User: The target is MTH_1663, an adenylate kinase homolog from Methanothermobacter thermautotrophicus. Where does this nanobody sit on it?

Target: MKGVPRTVAVVGVPGTGKTTVCRILSGMVRHTYINYGELMLRVAGEWNLAETLEDLFKLPMDQQHLIWLEAAHRIRRLDYVLMDLHGLDRSPLGYLISLPVDIISPDIIVILESDPQSILWRRMADSKMRVRESLESLREHMEMLRTSMFVCSAVLGSVVSIVENHDPEEAALDILGIIEAAWAGDTTP

Starting nanobody: DVQLVESGGGLVQPGGSLRLSCAASGFTFSRYAMGWFRQAPGKEREFIGAIRPNGGSTFYAVSEKGRFTISRDNSKNTLYLQMNSLRPEDTAVYYCAAVENVDGRGDLREYWGQGTLVTVSS

Co-folded model of the target and the binder:
Amino acid sequence: MKGVPRTVAVVGVPGTGKTTVCRILSGMVRHTYINYGELMLRVAGEWNLAETLEDLFKLPMDQQHLIWLEAAHRIRRLDYVLMDLHGLDRSPLGYLISLPVDIISPDIIVILESDPQSILWRRMADSKMRVRESLESLREHMEMLRTSMFVCSAVLGSVVSIVENHDPEEAALDILGIIEAAWAGDTTP
Amino acid sequence: DVQLVESGGGLVQPGGSLRLSCAASGFTFSRYAMGWFRQAPGKEREFIGAIRPNGGSTFYAVSEKGRFTISRDNSKNTLYLQMNSLRPEDTAVYYCAAVENVDGRGDLREYWGQGTLVTVSS
């Protein structure tokens, strides 16, 4: 049976409510909450490279990669971590796994999902965002995220769970239940 | 303190029309995206449509295209839903919602109204 999960990764496409759910959950667990993008911005600021996420993503790709790696190394040094990241990003060349599997080995990967129309509704809150992703494109991204996280789990030995976000407090409790079940070392026949 | 209060629900005959309002207070209305949802008895909550903070763009669920119109009046802090050609399957509690993406960081703050009942029945 597994011991207390040390590293929990919550992944999802933008607009699933990941950060909101993770902030609620962080009040219920011993884990240190880390938003990967916020940590990258902190690293970039310490290195005098960027002060905003917008400027960070304008940096040369090799600098972005170094910041991304440093963020992963900082997370690895923590004992109990709840981390919040996309897991899979789109680029002009295709999909990129954004979970740093060669540095961080999550015990649990939670794929947070919402109804695709709700995701598009939430994306309307960002008045600066010009993304006009179709419903079909969004569904493809979500399917590829599931596939990608199962591939990661095969390499890492992680448990993968899918949690629907109909209500952030309920979703947080669902994730808590997954963490507690893994910790309990259930020997049920 | 954030409040969203729906009104304008009631009994309406099939084929009829109804206009719902949502009065908002406790936040800067013009900075929030606003949306309408509904929930029929025994069913999951269903998205109807949404409108951007500046009122320039609307988005509708495919199933509701053409019958429902969302608008907002930022001077009155009010969101509207115009429903036409109503059918018995439109019977539900209708909810107003507001959402903010805090500093663009994916920290979504959602607020919900208490709902207003629409019954479509002869």

Reply: It covers the target helix bearing W121, M124 and A125 and the following loop, with CDR3 reaching another helix at target T20. Numbering is sequential along each chain, not an antibody scheme. All structures and binding outcomes here are computed, with no experiment behind them.

User: In CDR3, A97 packs against target W121, A98 grazes it, D107 skims the T20 helix, and L108 contacts target G15, T20 and R122. Would A97Y, A98F, D107Y and L108Y leave predicted binding unaffected?

Reply: No, predicted binding drops, so the start remains the running best. No reliable pose emerges. The added aromatic bulk may crowd the site, but no single substitution can be blamed.

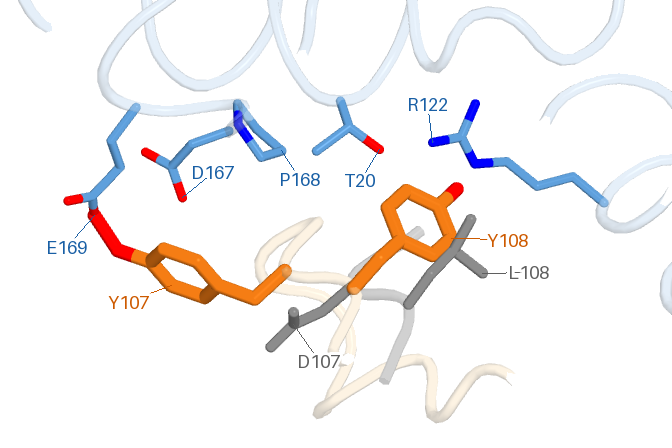
D107Y and L108Y near target T20, R122 and P168, with the old binder overlaid on the new pose: old side chains gray, new orange, target residues blue. These views use one predicted model apiece and draw its polar contacts as dashes; a bond that most other predictions lack is treated as absent in the text.

User: V99 in CDR3 rests against target W121, R122 and A125. I'm considering ordering V99G. Should it bind better or worse?

Reply: Far better, by prediction, and it becomes the running best. Glycine only brushes target W121 and A125, but binder R52 gains hydrogen bonds to the target backbone at R123 and S127, and framework F47 reaches target L120. Some contacts go, including binder R105's salt bridge to target E38. Removing the valine probably lets the helix settle more favorably against the nanobody.

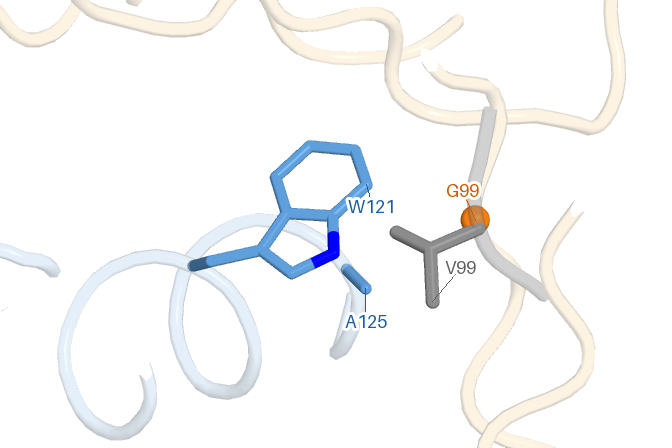
V99G beside target W121 and A125, with the old binder overlaid on the new pose.

User: S57 in CDR2 grazes target M124, and the backbone of G106 in CDR3 hydrogen-bonds to target T20. Explain whether S57Y with G106S gains or loses predicted affinity.

Reply: Neither; predicted affinity is conserved, and the pair is dropped. The tyrosine packs against target M124 and V131 and bonds to V131's backbone, while the serine bonds to T20. Binder R52 loses its bonds to target R123 and M124, perhaps cancelling those gains.

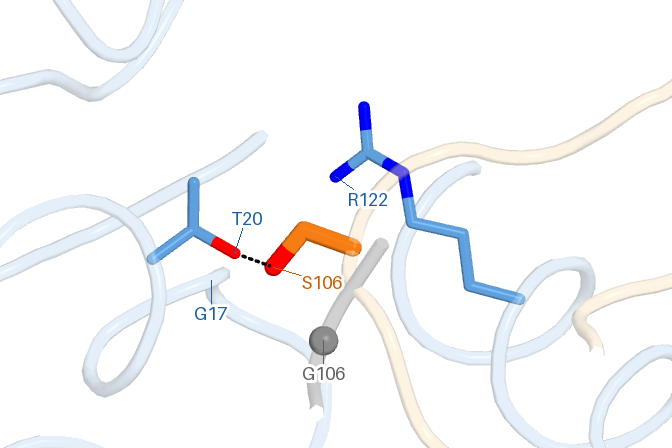
G106S with target G17, T20 and R122.

User: E100 in CDR3 hardly reaches target A125. Would E100R be expected to outcompete the running best?

Reply: Plausibly not; they are modelled as evenly matched, so nothing changes. Arginine stays just as peripheral, which may explain the tie, although salt bridges appear from binder D103 and R105 to target R23 and E38, respectively.

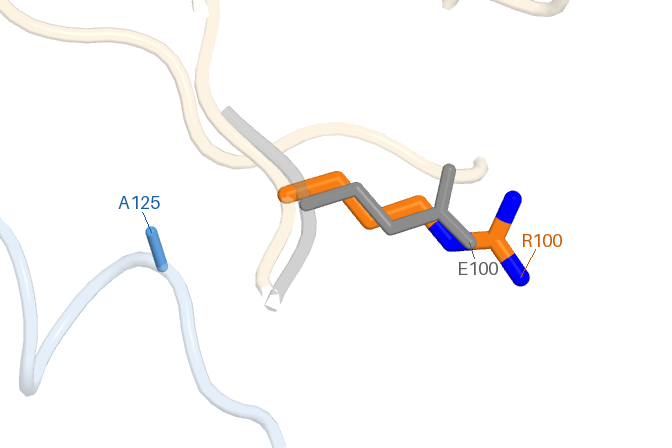
E100R beside target A125.

User: D107 now hydrogen-bonds to target T20. Would swapping in D107E improve our hit?

Reply: No, it is a predicted lateral change and is set aside. The longer acid only skims T20, while binder R105's backbone gains a bond to target R23, possibly an even trade.

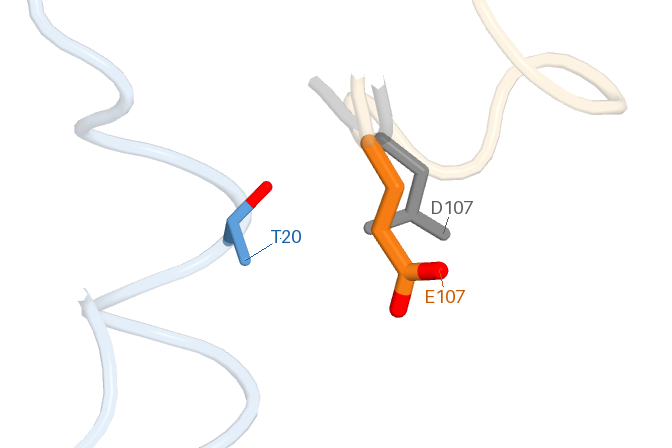
D107E beside target T20.

User: In CDR2, T58 grazes target M124 and F59 covers target L120, M124 and V131. In CDR3, G106 bonds to target T20 and L108 skims the W121 helix. Is it true that T58Y, F59M, G106E and L108E would leave modelled binding unaffected?

Reply: No, modelled binding falls sharply, and the running best stands. Y58 meets target M124, V131 and E133, and E108 bonds to target T20, but M59 has no lasting contact and E106 loses the T20 bond. Taking the ring off a hydrophobic patch is a plausible cause, though this design doesn't isolate it.

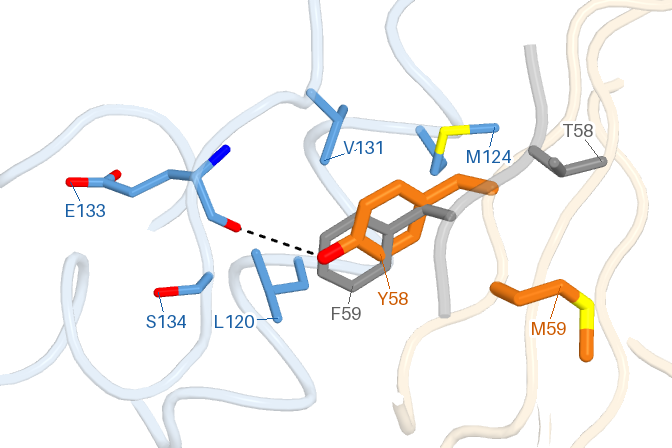
T58Y and F59M with target L120, M124, V131 and E133.

User: Binder G99 lies lightly against target W121 and A125, and G106 bonds to target T20. Before I order G99D with G106S, is it predicted to bind better or worse?

Reply: Far worse in the prediction, so it is discarded. With no dependable pose, contacts can't be read. G106S was tolerated alongside S57Y, so I suspect the aspartate, which would put charge and bulk where removing valine helped.

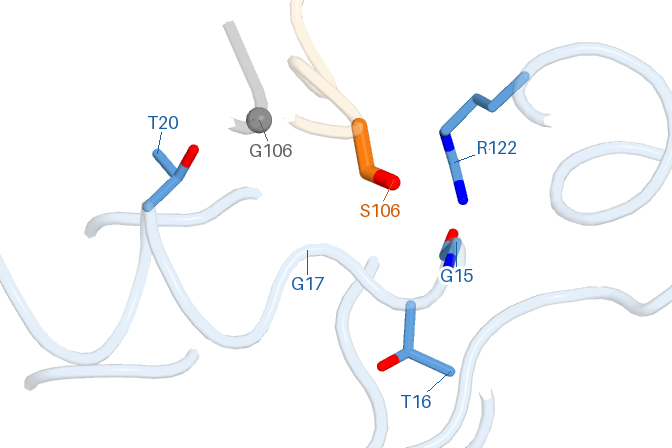
G106S with target G15, T16, G17, T20 and R122.

User: Does G106Y alone, at that same T20 contact, gain or lose computed affinity?

Reply: It loses computed affinity and isn't kept. The nanobody adopts a different pose, with the tyrosine bonding to target D62 and packing against D62 and L66. The ring may be too large for the original arrangement.

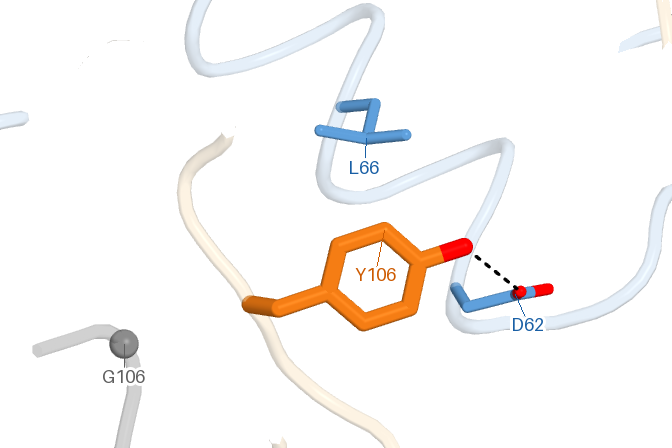
G106Y with target D62 and L66, the old binder overlaid on the new pose.

User: N101 in CDR3 contacts target A125 and D126, with a backbone-to-backbone hydrogen bond to A125. Would N101S, plus G106P at the T20 contact, be predicted to outcompete the running best?

Reply: Probably not; the predictions are level, and neither is retained. Serine keeps the A125 bond, which needs no particular side chain. Proline trades the T20 bond for packing against target P168. New salt bridges, binder D103 to target K128 and binder D107 to target R122, may compensate.

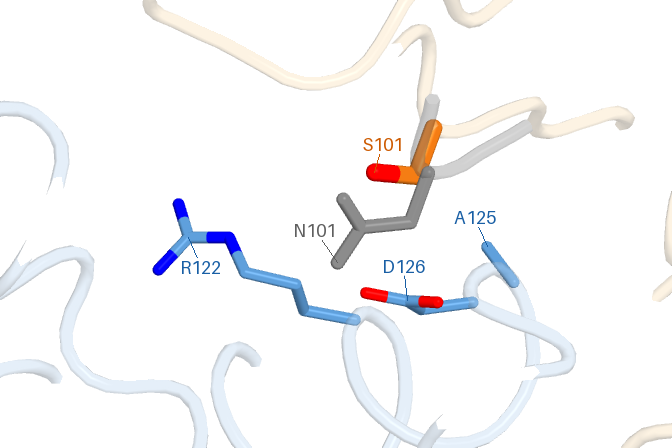
N101S with target R122, A125 and D126.

User: A33 in CDR1 packs against target A125, G56 in CDR2 has no stable contact, E100 grazes A125, and D107 bonds to target T20. Would A33S, G56D, E100R and D107E improve our hit?

Reply: Yes, a slight predicted improvement, and all four enter the running best. S33 hydrogen-bonds to target M124's backbone, D56 makes no lasting contact, R100 stays marginal, and E107's backbone bonds to T20. The new hydroxyl is an appealing explanation, since E100R and D107E were each neutral alone, but its contribution isn't isolated.

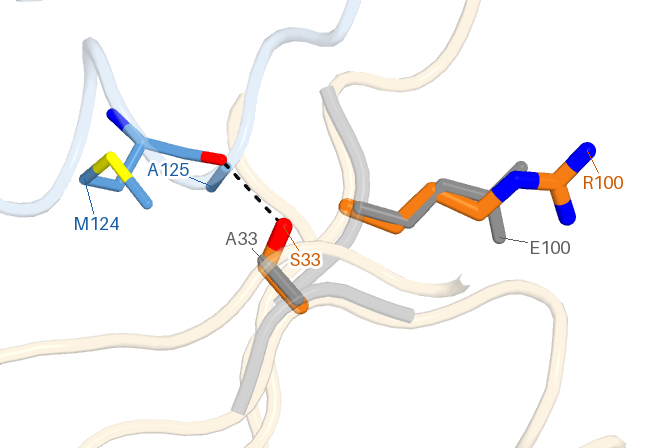
A33S and E100R with target M124 and A125.

User: Binder S57 still skims target M124, while N101 bonds to target A125 and D126. Would predicted binding be unchanged by S57F with N101H?

Reply: No, it is predicted to rise slightly, and both carry forward. F57 packs against target M124 and V131, and neighboring F59 reaches target S134. H101 keeps the A125 backbone bond and D126 packing, without the D126 hydrogen bond. Extra hydrophobic cover may help, although tyrosine made similar contacts in a design that only tied, and the two substitutions can't be separated.

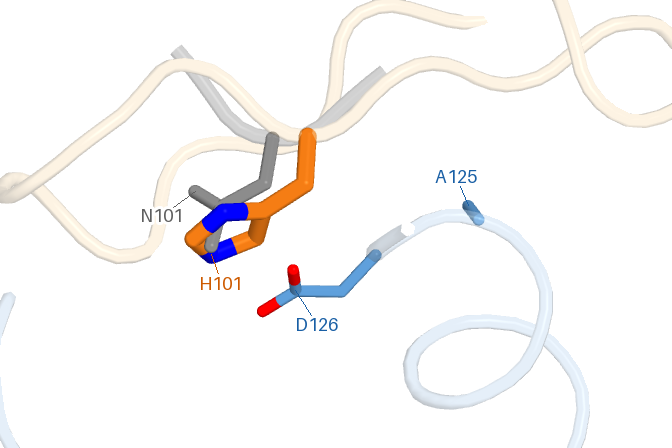
N101H beside target A125 and D126.

User: Binder F59 now spans target L120, M124, V131 and S134. If I order F59V, should I expect better or worse binding?

Reply: Worse; expected binding drops, so phenylalanine stays. Valine holds L120 and M124 but misses V131 and S134, and binder R52 stops packing against target S127. Valine seems too short to span this patch.

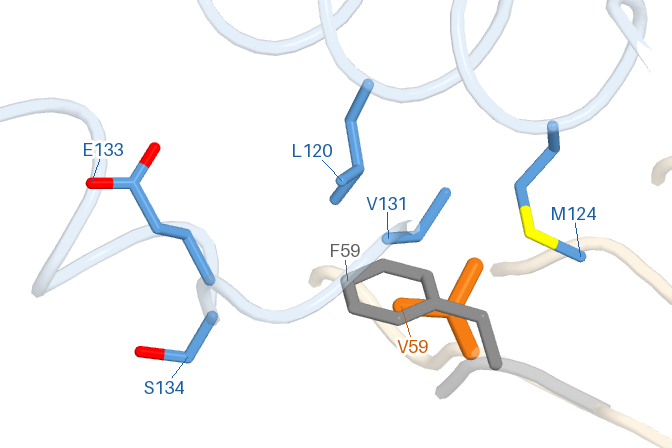
F59V with target L120, M124, V131 and S134.

User: Binder S33 bonds to target M124's backbone, and R52 in CDR2 bonds to the target backbone at R123, M124, D126, S127 and M129. Explain whether S33Q with R52K gains or loses modelled affinity.

Reply: It loses modelled affinity, leaving the running best in place. Glutamine bonds to the target backbone at W121 and A125, but lysine keeps only the M124 and D126 bonds, and binder H101 loses its A125 bond. Lysine probably can't replace arginine's broad fan of hydrogen-bond donors, though the larger glutamine may also disturb the fit.

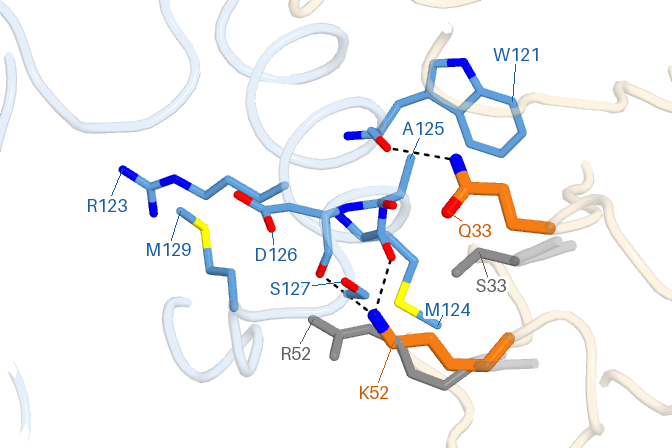
R52K and S33Q with target W121, M124, A125, D126 and S127.

User: I51 in CDR2 makes only glancing contact with target M124. Would I51F be expected to outcompete the running best?

Reply: No, it is predicted to lose by a wide margin, so isoleucine stays. Phenylalanine hardly meets M124 either, so its own contacts don't explain this. Binder R52 loses packing against M124, and binder H101 and E110 lose bonds to target A125 and W121, suggesting the ring distorts the binding surface indirectly.

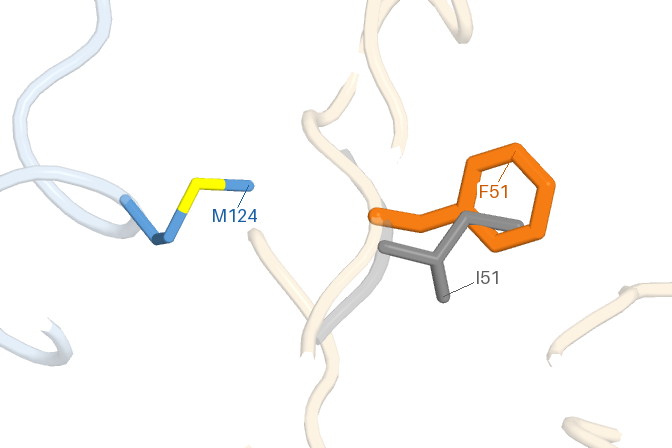
I51F beside target M124.

User: Which design is best overall?

Reply: The one carrying A33S, G56D, S57F, V99G, E100R, N101H and D107E. It is predicted to bind far better than the start, with a confidently modelled interface.

Final nanobody: DVQLVESGGGLVQPGGSLRLSCAASGFTFSRYSMGWFRQAPGKEREFIGAIRPNGDFTFYAVSEKGRFTISRDNSKNTLYLQMNSLRPEDTAVYYCAAGRHVDGRGELREYWGQGTLVTVSS

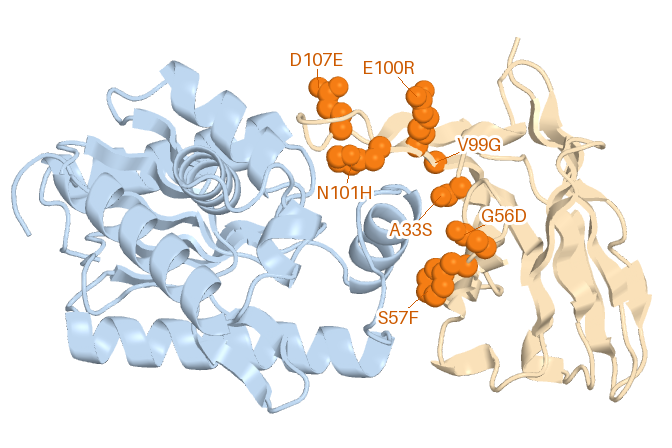
The final complex, target pale blue and binder pale orange, with side chains that differ from the start as orange spheres.

User: What does this target want from a binder?

Reply: The predictions favor a hydrophobic seat for target W121, formed by binder F37, F47, A50 and A97, with glycine at binder position 99, the clearest single gain. They favor phenylalanine at binder 59, and more tentatively 57, over target M124 and V131.

The favored polar contacts mostly address the target backbone: binder R52 holds the helix end and loop, S33 meets target M124, and the main chain at 101 pairs with target A125 whether it carries asparagine, serine or histidine. Binder acids D103 and E110 engage target K128 and W121, respectively.

The predictions disfavor phenylalanine at binder 51, valine at 59 and tyrosine at 106. Combined substitutions also caution against aspartate at 99, lysine at 52 and loading CDR3 with aromatic rings.